# Mutating an antibody Fv against an L7Ae-like protein

The binder covers a patch of strand, loops and helices where hydrophobic side chains lie among charged ones. The target is the ribosomal protein L7Ae-like RNA K-turn-binding protein of Negativicoccus succinicivorans.

Target sequence: MNLERALSLLGIAQRSGNVISGSDTLIKTLRNGDGELLIIAADCARNNREKLVHLAEREQIDYCFAATATELGDAIGKARRVAVLIMDRGLARAVRERLDE

Starting binder: VH: DVQLQESGPSLVKPSQTLSLTCSVTGDSITSSGWSWIRKFPGNRLEYMGYVNRKDLAYYNPSLKSRISITRDTSKNQYYLDLNSVTTEDTATYYCANPLLDYWGQGTLVTVSA VL: DIVLTQSPATLSVTPGNSVSLSCRASQSVILVLHWYQQKSHESPRLLIKYANELVSGIPSRFRGRGRGTRFRLSINSVETEDFGMYFCQQKLYRRTTFGGGTKLEIK

Predicted complex (target, then binder):
């Protein structure tokens, strides 16, 4: 797993407008069945974790646990983020490849 | 209630392909992904991989060139194919949900000449 | 890969006594560490998820703790049905690995 490279790619995805990370917007986007990869912080609290996993499974959106909430926020130039959603298939694939290393 | 049942041959010869089926009842596999895990003699567990409901697969790197996990939604079944087996692939094989909180009963596969 | 090292390999205990099983990760898994019990001829049974969350239906004598690289499973007042294998498992991202297991046996 090459988390540093994956987080760098997440930053690129954010700067190109391909990341959703605000709680209300993220939830609405997931409920619409949109998104290519949901990354949930590995220190996400139980209530948020259960809600996000339920939505991702119901809407058939690929998801994984990676990084802390602080690391996810830092990667996209924001405060702590319990989850981020990559909207572009190619960028999601590139991030998956770094996490699989 | 979701139930998982592994089936397939109990004996496979070296160099052949091991092929197993996981039959799922009580839920449709179009709504979930599924995993394969094996337990070697000596009680070591190895996660083999999964396929999700969009047919995106993850395979353990140690098996990557030999493994294929697929599904048939019309039969509500998941399949494991492991190519070029050796005696070291002798294990009990389990299917399970992605969260690994529902496991099948397991099927022992022996690889022997 | 993230290697999970369980210790001890075997733990002998008289029923009624308490035990603690160790799982050490080669790198941080933060909280994504789960514990399973497997008795002879049975499938693994999830006991603890996310380091410390007791699964519904599991007796409260089972407790998990830890974060990062060091985790423990405690069993207070071991009962005869608790003997068997115990495995830790991590699922940080898609690289799921299991520990080598601890055999809990009657002394």
């Amino acid at each position: 797993m090459n988390l540093e490279r994956a987080l760098s790619l997440l930053g690129i995805a954010q700067r190109s407008g391909n990341v959703i990370s605000g709680s209300d917007t993220l939830i609405k986007t997931l409920r619409n069945g949109d998104g290519e990869l949901l990354i949930i912080a590995a220190d996400c609290a139980r209530n948020n974790r259960e809600k996000l996993v339920h939505l991702a499974e119901r809407e058939q959106i690929d998801y994984c646990f990676a990084a802390t909430a602080t690391e996810l926020g830092d990667a996209i130039g924001k405060a702590r983020r319990v989850a981020v959603l990559i909207m572009d298939r190619g960028l999601a694939r590139a991030v998956r490849e770094r996490l699989d290393e | 209630d979701v139930q998982l049942q592994e089936s397939g041959p109990s004996l496979v010869k070296p160099s052949q392909t091991l092929s197993l089926t996981c039959s799922v009842t009580g839920d449709s596999i179009t709504s979930s992904g599924w995993s394969w895990i094996r337990k070697f003699p000596g009680n070591r567990l190895e996660y083999m991989g999964y396929v999700n409901r969009k047919d995106l697969a993850y395979y353990n790197p140690s098996l990557k060139s030999r493994i294929s996990i697929t599904r048939d939604t019309s039969k509500n079944q998941y399949y494991l194919d492991l190519n070029s087996v050796t005696t070291e692939d002798t294990a009990t094989y389990y299917c399970a949900n992605p969260l690994l909180d529902y496991w099948g009963q397991g099927t022992l596969v022996t690889v022997s000449a | 890969d993230i290697v999970l090292t369980q210790s001890p390999a075997t733990l002998s205990v008289t029923p009624g006594n308490s035990v603690s099983l160790s799982c050490r990760a080669s790198q941080s898994v933060i909280l994504v560490l789960h514990w399973y019990q497997q008795k002879s001829h049975e499938s693994p049974r999830l006991l603890i998820k996310y380091a410390n969350e007791l699964v519904s239906g599991i007796p409260s004598r089972f407790r998990g703790r830890g974060r990062g690289t060091r985790f423990r499973l405690s069993i207070n007042s071991v009962e005869t049905e608790d003997f068997g294998m115990y495995f830790c498992q991590q699922k940080l991202y898609r690289r799921t690995t299991f520990g080598g297991g601890t055999k809990l046996e009657i002394k």

Numbering is sequential along each chain. Binder residues are labelled VH or VL, and all others belong to the target. Every structure and binding effect here is computed, not measured. Each candidate is compared with the parent, the best design so far, and its mutations carry forward only if it replaces that parent.

## VL I30G, L92G and R94S

If the binder takes on VL I30G, L92G and R94S, its predicted engagement is severely impaired. In the parent, VL I30 rests on A42, D43, A67 and T68, VL L92 grazes M1, and VL R94 forms a salt bridge with D100. The candidate has no reliable pose, and the three losses cannot be separated.

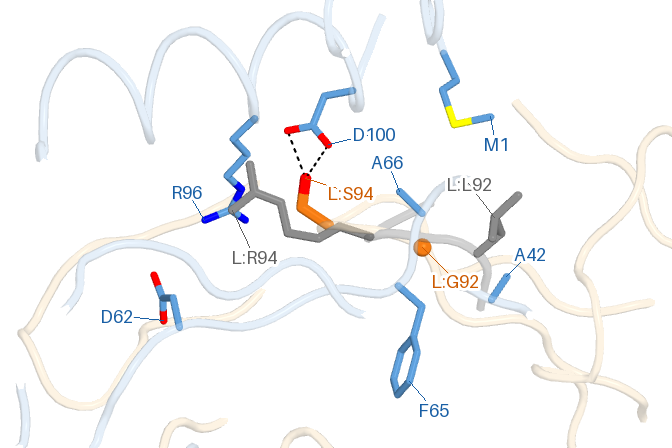
VL R94S and L92G near M1, R96 and D100, with old side chains gray, new ones orange and target residues blue. The close-ups each come from a single predicted structure, whose polar contacts are dashed; the text counts only contacts that most of the models share.

## VL Y50L

Introduced alone, VL Y50L greatly impairs predicted binding. This CDR-L2 tyrosine lies against R49 and F65, whereas leucine yields no dependable pose. A flat ring probably suits these arginine and phenylalanine neighbours better than a branched chain.

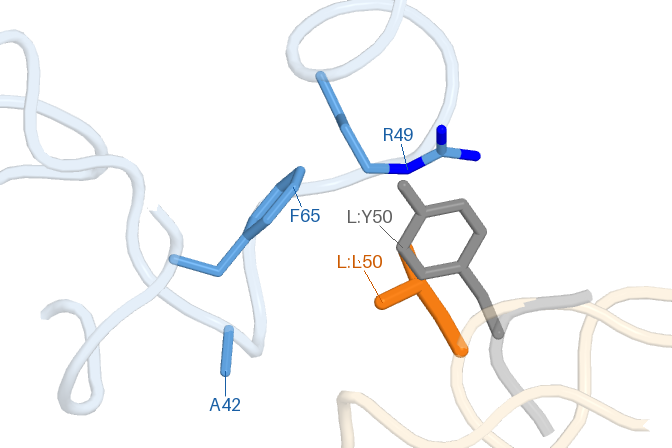
VL Y50L beside R49 and F65.

## VH Y58R with VL Y50T and Y93P

With VH Y58R, VL Y50T and VL Y93P, the binder is expected to bind worse. The pose shifts, and VH R58 trades packing on D100 for a like-charged neighbour, R89. VL T50 loses R49 and F65. VL P93, lacking an amide hydrogen, loses the tyrosine's backbone hydrogen bond to F65. Any of these could contribute.

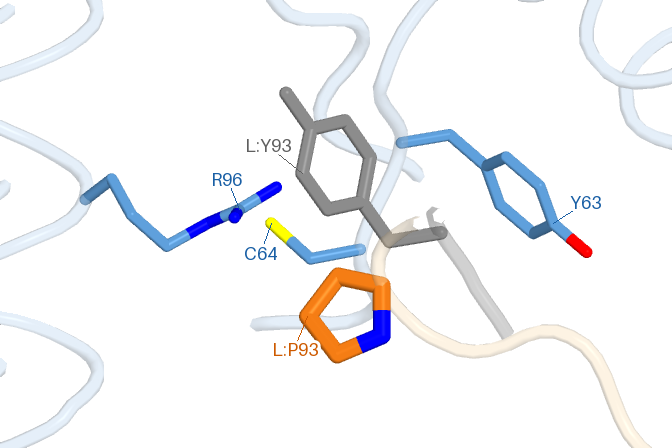
VL Y93P near Y63, C64 and R96, with the old binder laid onto the new pose.

## VH S32G

The predicted affinity class for VH S32G is improved, and this candidate becomes the parent. Neither residue at this CDR-H1 position makes steady target contact, so contacts do not explain the gain. Glycine may let the loop settle differently.

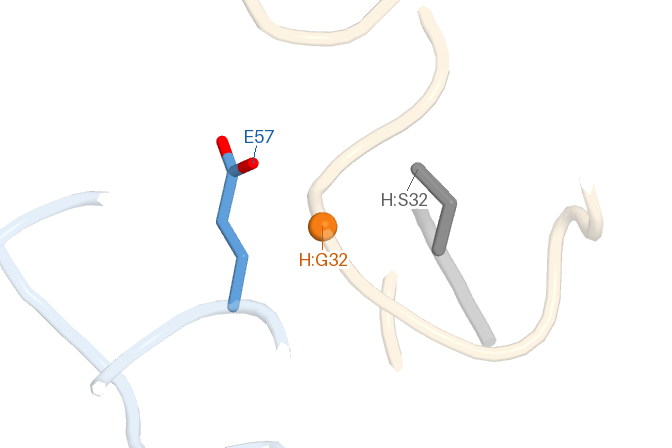
VH S32G with E57.

## VL Y93R

The thing to know about VL Y93R is that it greatly weakens the modelled interaction. This CDR-L3 tyrosine touches M1, L99 and D100. Arginine keeps L99 and the backbone bond to F65, but loses the others, while VL L92 leaves M1. Its charge may suit this partly hydrophobic spot poorly.

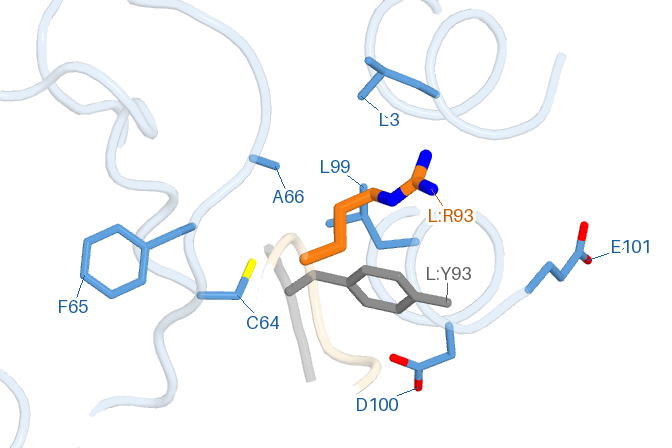
VL Y93R near F65, L99 and D100.

## VH Y50L

If VH Y50L is applied, predicted binding stays about flat, and the parent stands. Neither side chain at this CDR-H2 position steadily touches the target, which probably explains the tolerance.

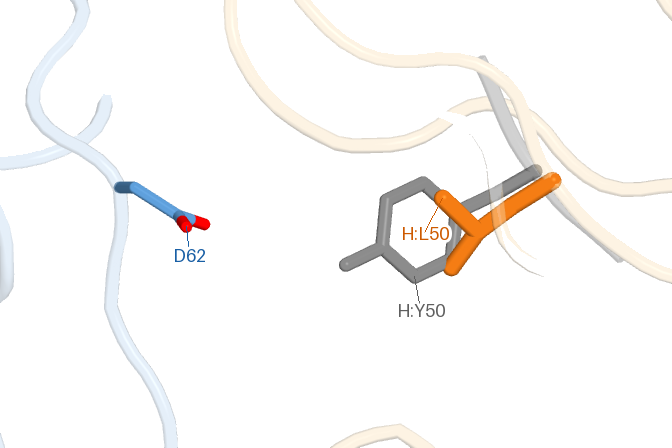
VH Y50L with D62.

## VH L56S and P98E with VL L31F

If the binder takes on VH L56S, VH P98E and VL L31F, engagement will likely be badly impaired. The original residues respectively touch D62, skim E57 and touch D43. No reliable pose emerges. Placing glutamate near E57 could cause repulsion, but no mutation is isolated.

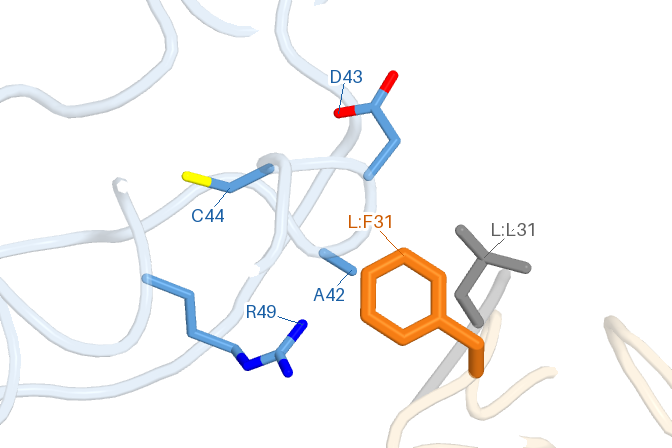
VL L31F near A42, D43 and C44.

## VL Y93L

When introduced, VL Y93L sharply impairs predicted binding. The backbone bond to F65 survives, but the ring's packing disappears, as do the contacts of VL I30 with T68 and VL L92 with M1. Evidently that bond plus a hydrophobic side chain is not enough.

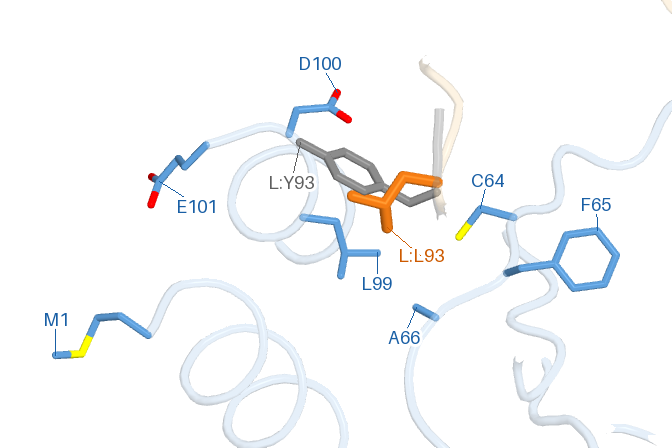
VL Y93L near M1, F65 and L99.

## VL L31Q

With VL L31Q, the binder is expected to bind about equally well, so the parent stays. This CDR-L1 position exchanges packing on D43 for a hydrogen bond to the C44 backbone. Nearby residues gain contact with F65, but VL R67 loses its salt bridge to D43. Gains and losses may cancel.

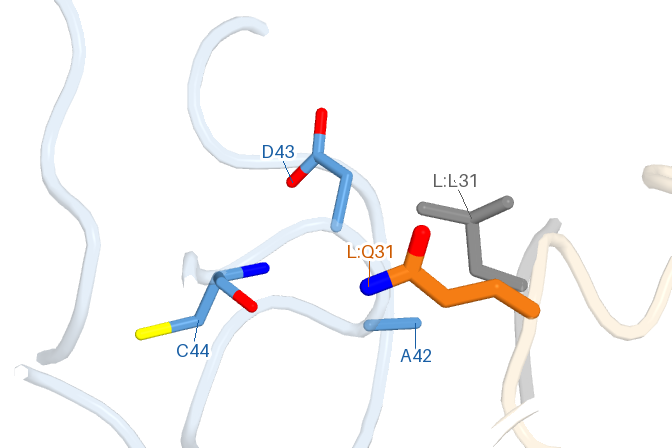
VL L31Q beside D43 and C44.

## VL Y50L again

The predicted affinity class for VL Y50L, now alongside VH G32, is compromised. The binder adopts a different pose, with leucine against V53, Y63 and F65 and away from R49. Leucine finds hydrophobic partners, but apparently cannot replace the ring.

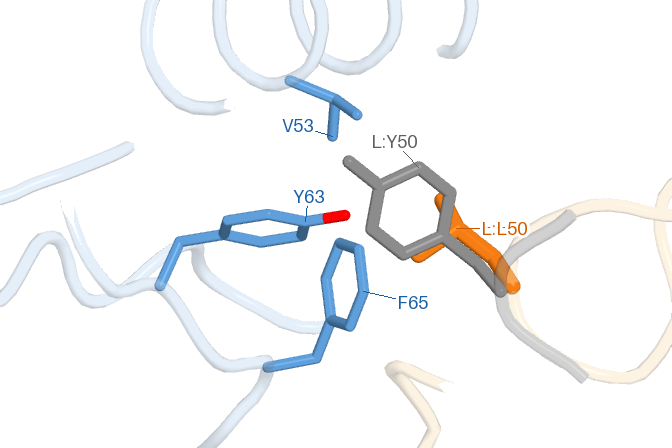
VL Y50L near V53, Y63 and F65, with the old binder laid onto the new pose.

## VL Y50F

The thing to know about VL Y50F is that it strengthens the predicted interaction, giving a new parent. Phenylalanine keeps both R49 and F65. The ring seems to be what matters, and dropping the hydroxyl may avoid burying an unpaired polar group.

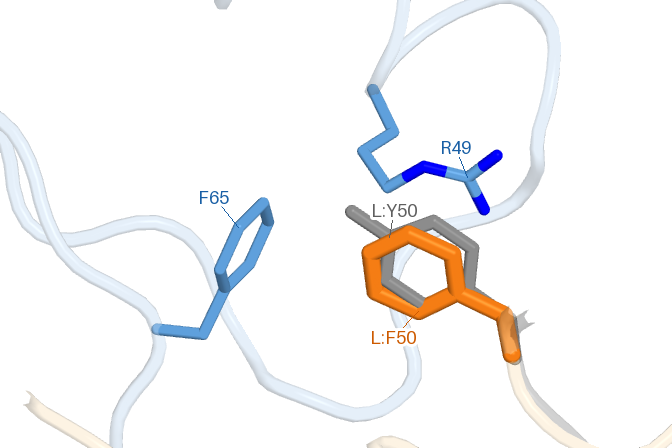
VL Y50F beside R49 and F65.

## VH S31D with VL E53K and R95G

If VH S31D, VL E53K and VL R95G are applied, predicted binding goes down steeply. In the parent, VH S31 touches Q60, VL R95 brushes D100, and VL E53 lies against R46 while pairing with R49. The candidate has no trustworthy pose. Lysine facing two arginines is a plausible but unproven cause.

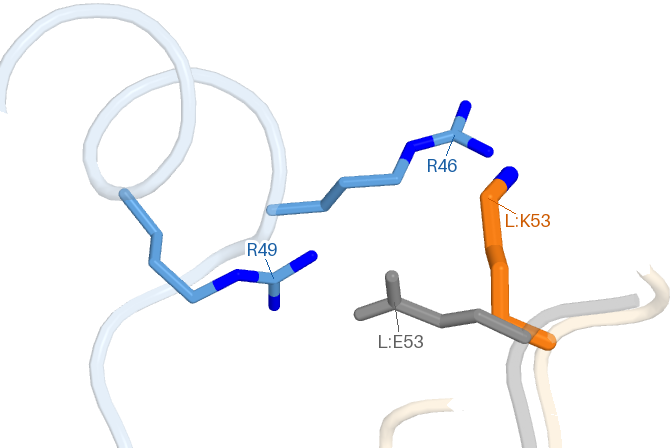
VL E53K near R46 and R49, with the variant laid onto the parent's pose.

## VL E53Q, Y93M and R95Q

If the binder takes on VL E53Q, Y93M and R95Q, engagement will likely be greatly impaired. VL Q53 replaces the R49 salt bridge with hydrogen bonds to R49 and E50. VL M93 keeps F65 and L99, but trades C64, R96 and D100 for M1, L3 and A66. VL Q95 bonds to the D100 and E101 backbone. These new contacts apparently do not repay the losses.

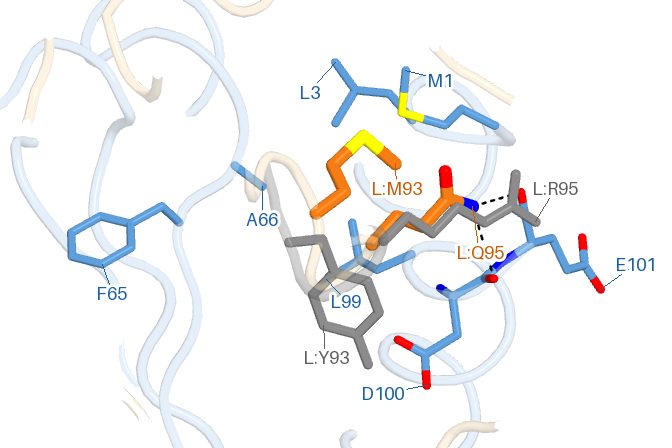
VL Y93M and R95Q near M1, L99, D100 and E101.

## VL F50Y, L92G and R94S

Introduced together, VL F50Y, L92G and R94S severely impair predicted binding, leaving no reliable pose. They restore the less favored tyrosine and remove side chains contacting M1 and D100. Both candidates carrying VL G92 and S94 lose their pose, casting suspicion on that pair.

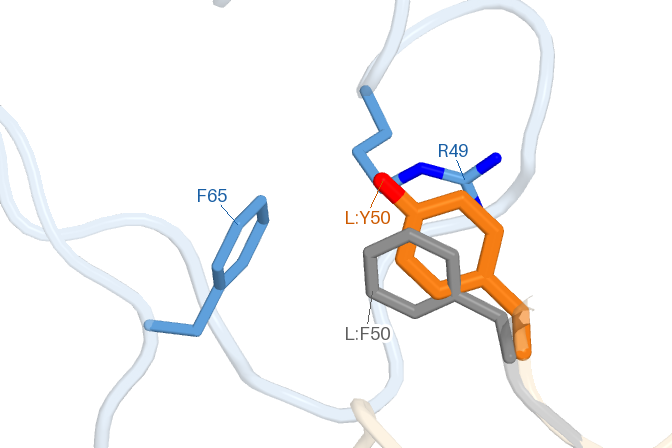
VL F50Y near R49 and F65, with the variant laid onto the parent's pose.

## VH Y58S

With VH Y58S, the binder is expected to bind worse. The CDR-H2 tyrosine only grazes D100, and serine makes no steady contact. VL R94 gains a salt bridge to D62 while VL L92 loses M1, so the ring may help position neighbouring CDR-L3.

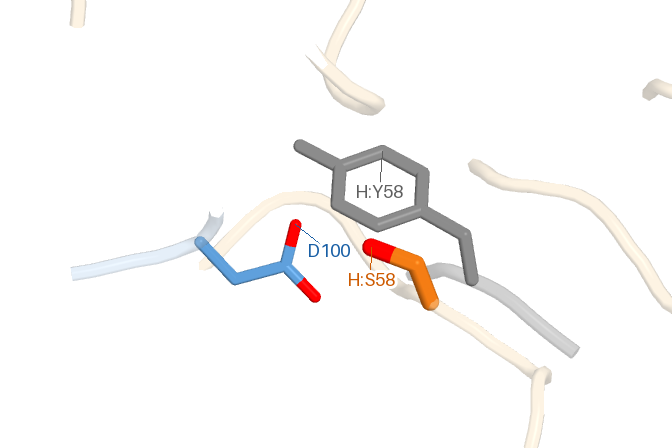
VH Y58S with D100.

## VH P98R with VL Y93G and R94M

The predicted affinity class for VH P98R with VL Y93G and R94M is improved, and all three enter the parent. In CDR-H3, where proline made no steady contact, VH R98 pairs with D62, lies against Y63 and hydrogen-bonds to its backbone.

VL G93 keeps the backbone bond to F65. VL M94 gives up arginine's D100 salt bridge but takes over the tyrosine's contacts with C64, R96, L99 and D100. This handover may explain why losing the ring is tolerable here. VH also gains hydrogen bonds to E57, Q60 and D62. No single mutation can claim the credit.

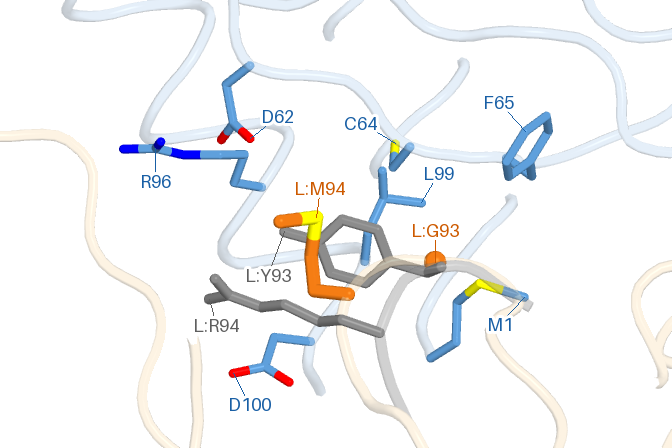
VL Y93G and R94M near C64, F65, R96, L99 and D100.

## VH I29V and R53Y with VL E53F

Together, VH I29V, VH R53Y and VL E53F weaken the modelled interaction. VH V29 loses a faint Q60 contact, while VH Y53 extends from Q60 to I61 and D62. VL F53 keeps R46 but forfeits the R49 salt bridge, and VH G33 loses its bond to E57. Those losses may outweigh the added packing.

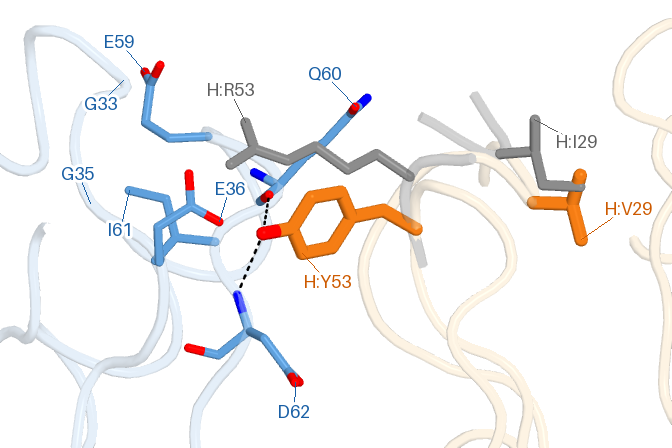
VH R53Y and I29V near Q60, I61 and D62.

## VH D55V

If VH D55V is applied, predicted binding stays roughly flat, and the parent is kept. The aspartate only brushes R89 and valine makes no steady contact, suggesting that this CDR-H2 position is peripheral.

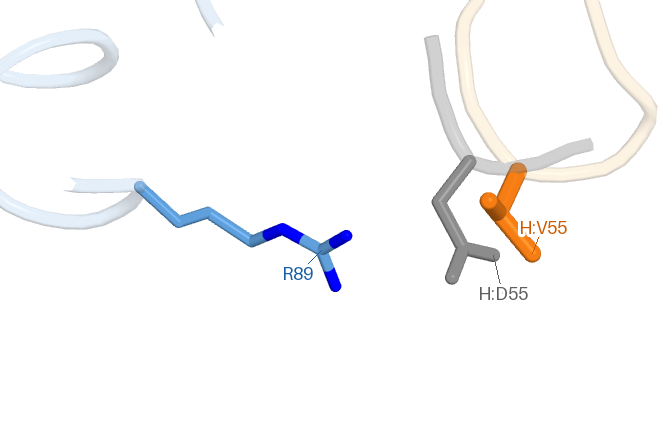
VH D55V with R89.

## What the predictions favor

The best design carries VH S32G and P98R with VL Y50F, Y93G and R94M. It is predicted to bind far better than the start, with a confidently modelled interface.

Final binder: VH: DVQLQESGPSLVKPSQTLSLTCSVTGDSITSGGWSWIRKFPGNRLEYMGYVNRKDLAYYNPSLKSRISITRDTSKNQYYLDLNSVTTEDTATYYCANRLLDYWGQGTLVTVSA VL: DIVLTQSPATLSVTPGNSVSLSCRASQSVILVLHWYQQKSHESPRLLIKFANELVSGIPSRFRGRGRGTRFRLSINSVETEDFGMYFCQQKLGMRTTFGGGTKLEIK

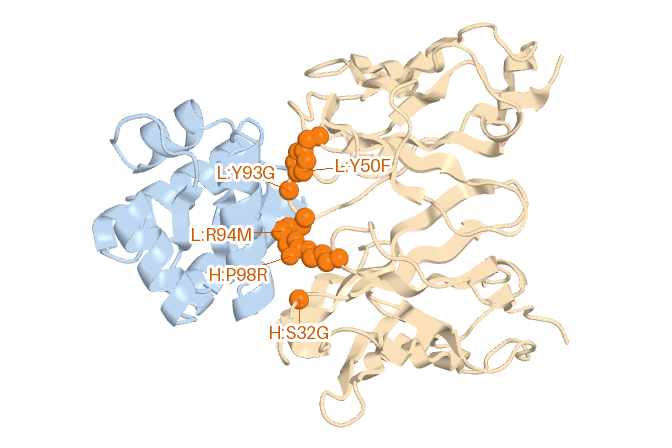
The final complex, with the target pale blue, the binder pale orange and side chains that differ from the start as orange spheres.

The predictions favor an aromatic ring at VL 50 against R49 and F65, preferably phenylalanine. They favor a backbone bond from VL 93 to F65, together with a side chain covering C64, R96, L99 and D100: tyrosine at VL 93, or methionine at VL 94 beside glycine. Glycine at VH 32 and tyrosine at VH 58 are also preferred.

With support only from combined mutations, they favor arginine at VH 98 facing D62, glutamate at VL 53 facing R49, and hydrophobic residues at VL 30 and 92 against A42 and M1.

They disfavor leucine at VL 50, replacing VL Y93 alone with leucine or arginine, and stripping several contacting side chains at once.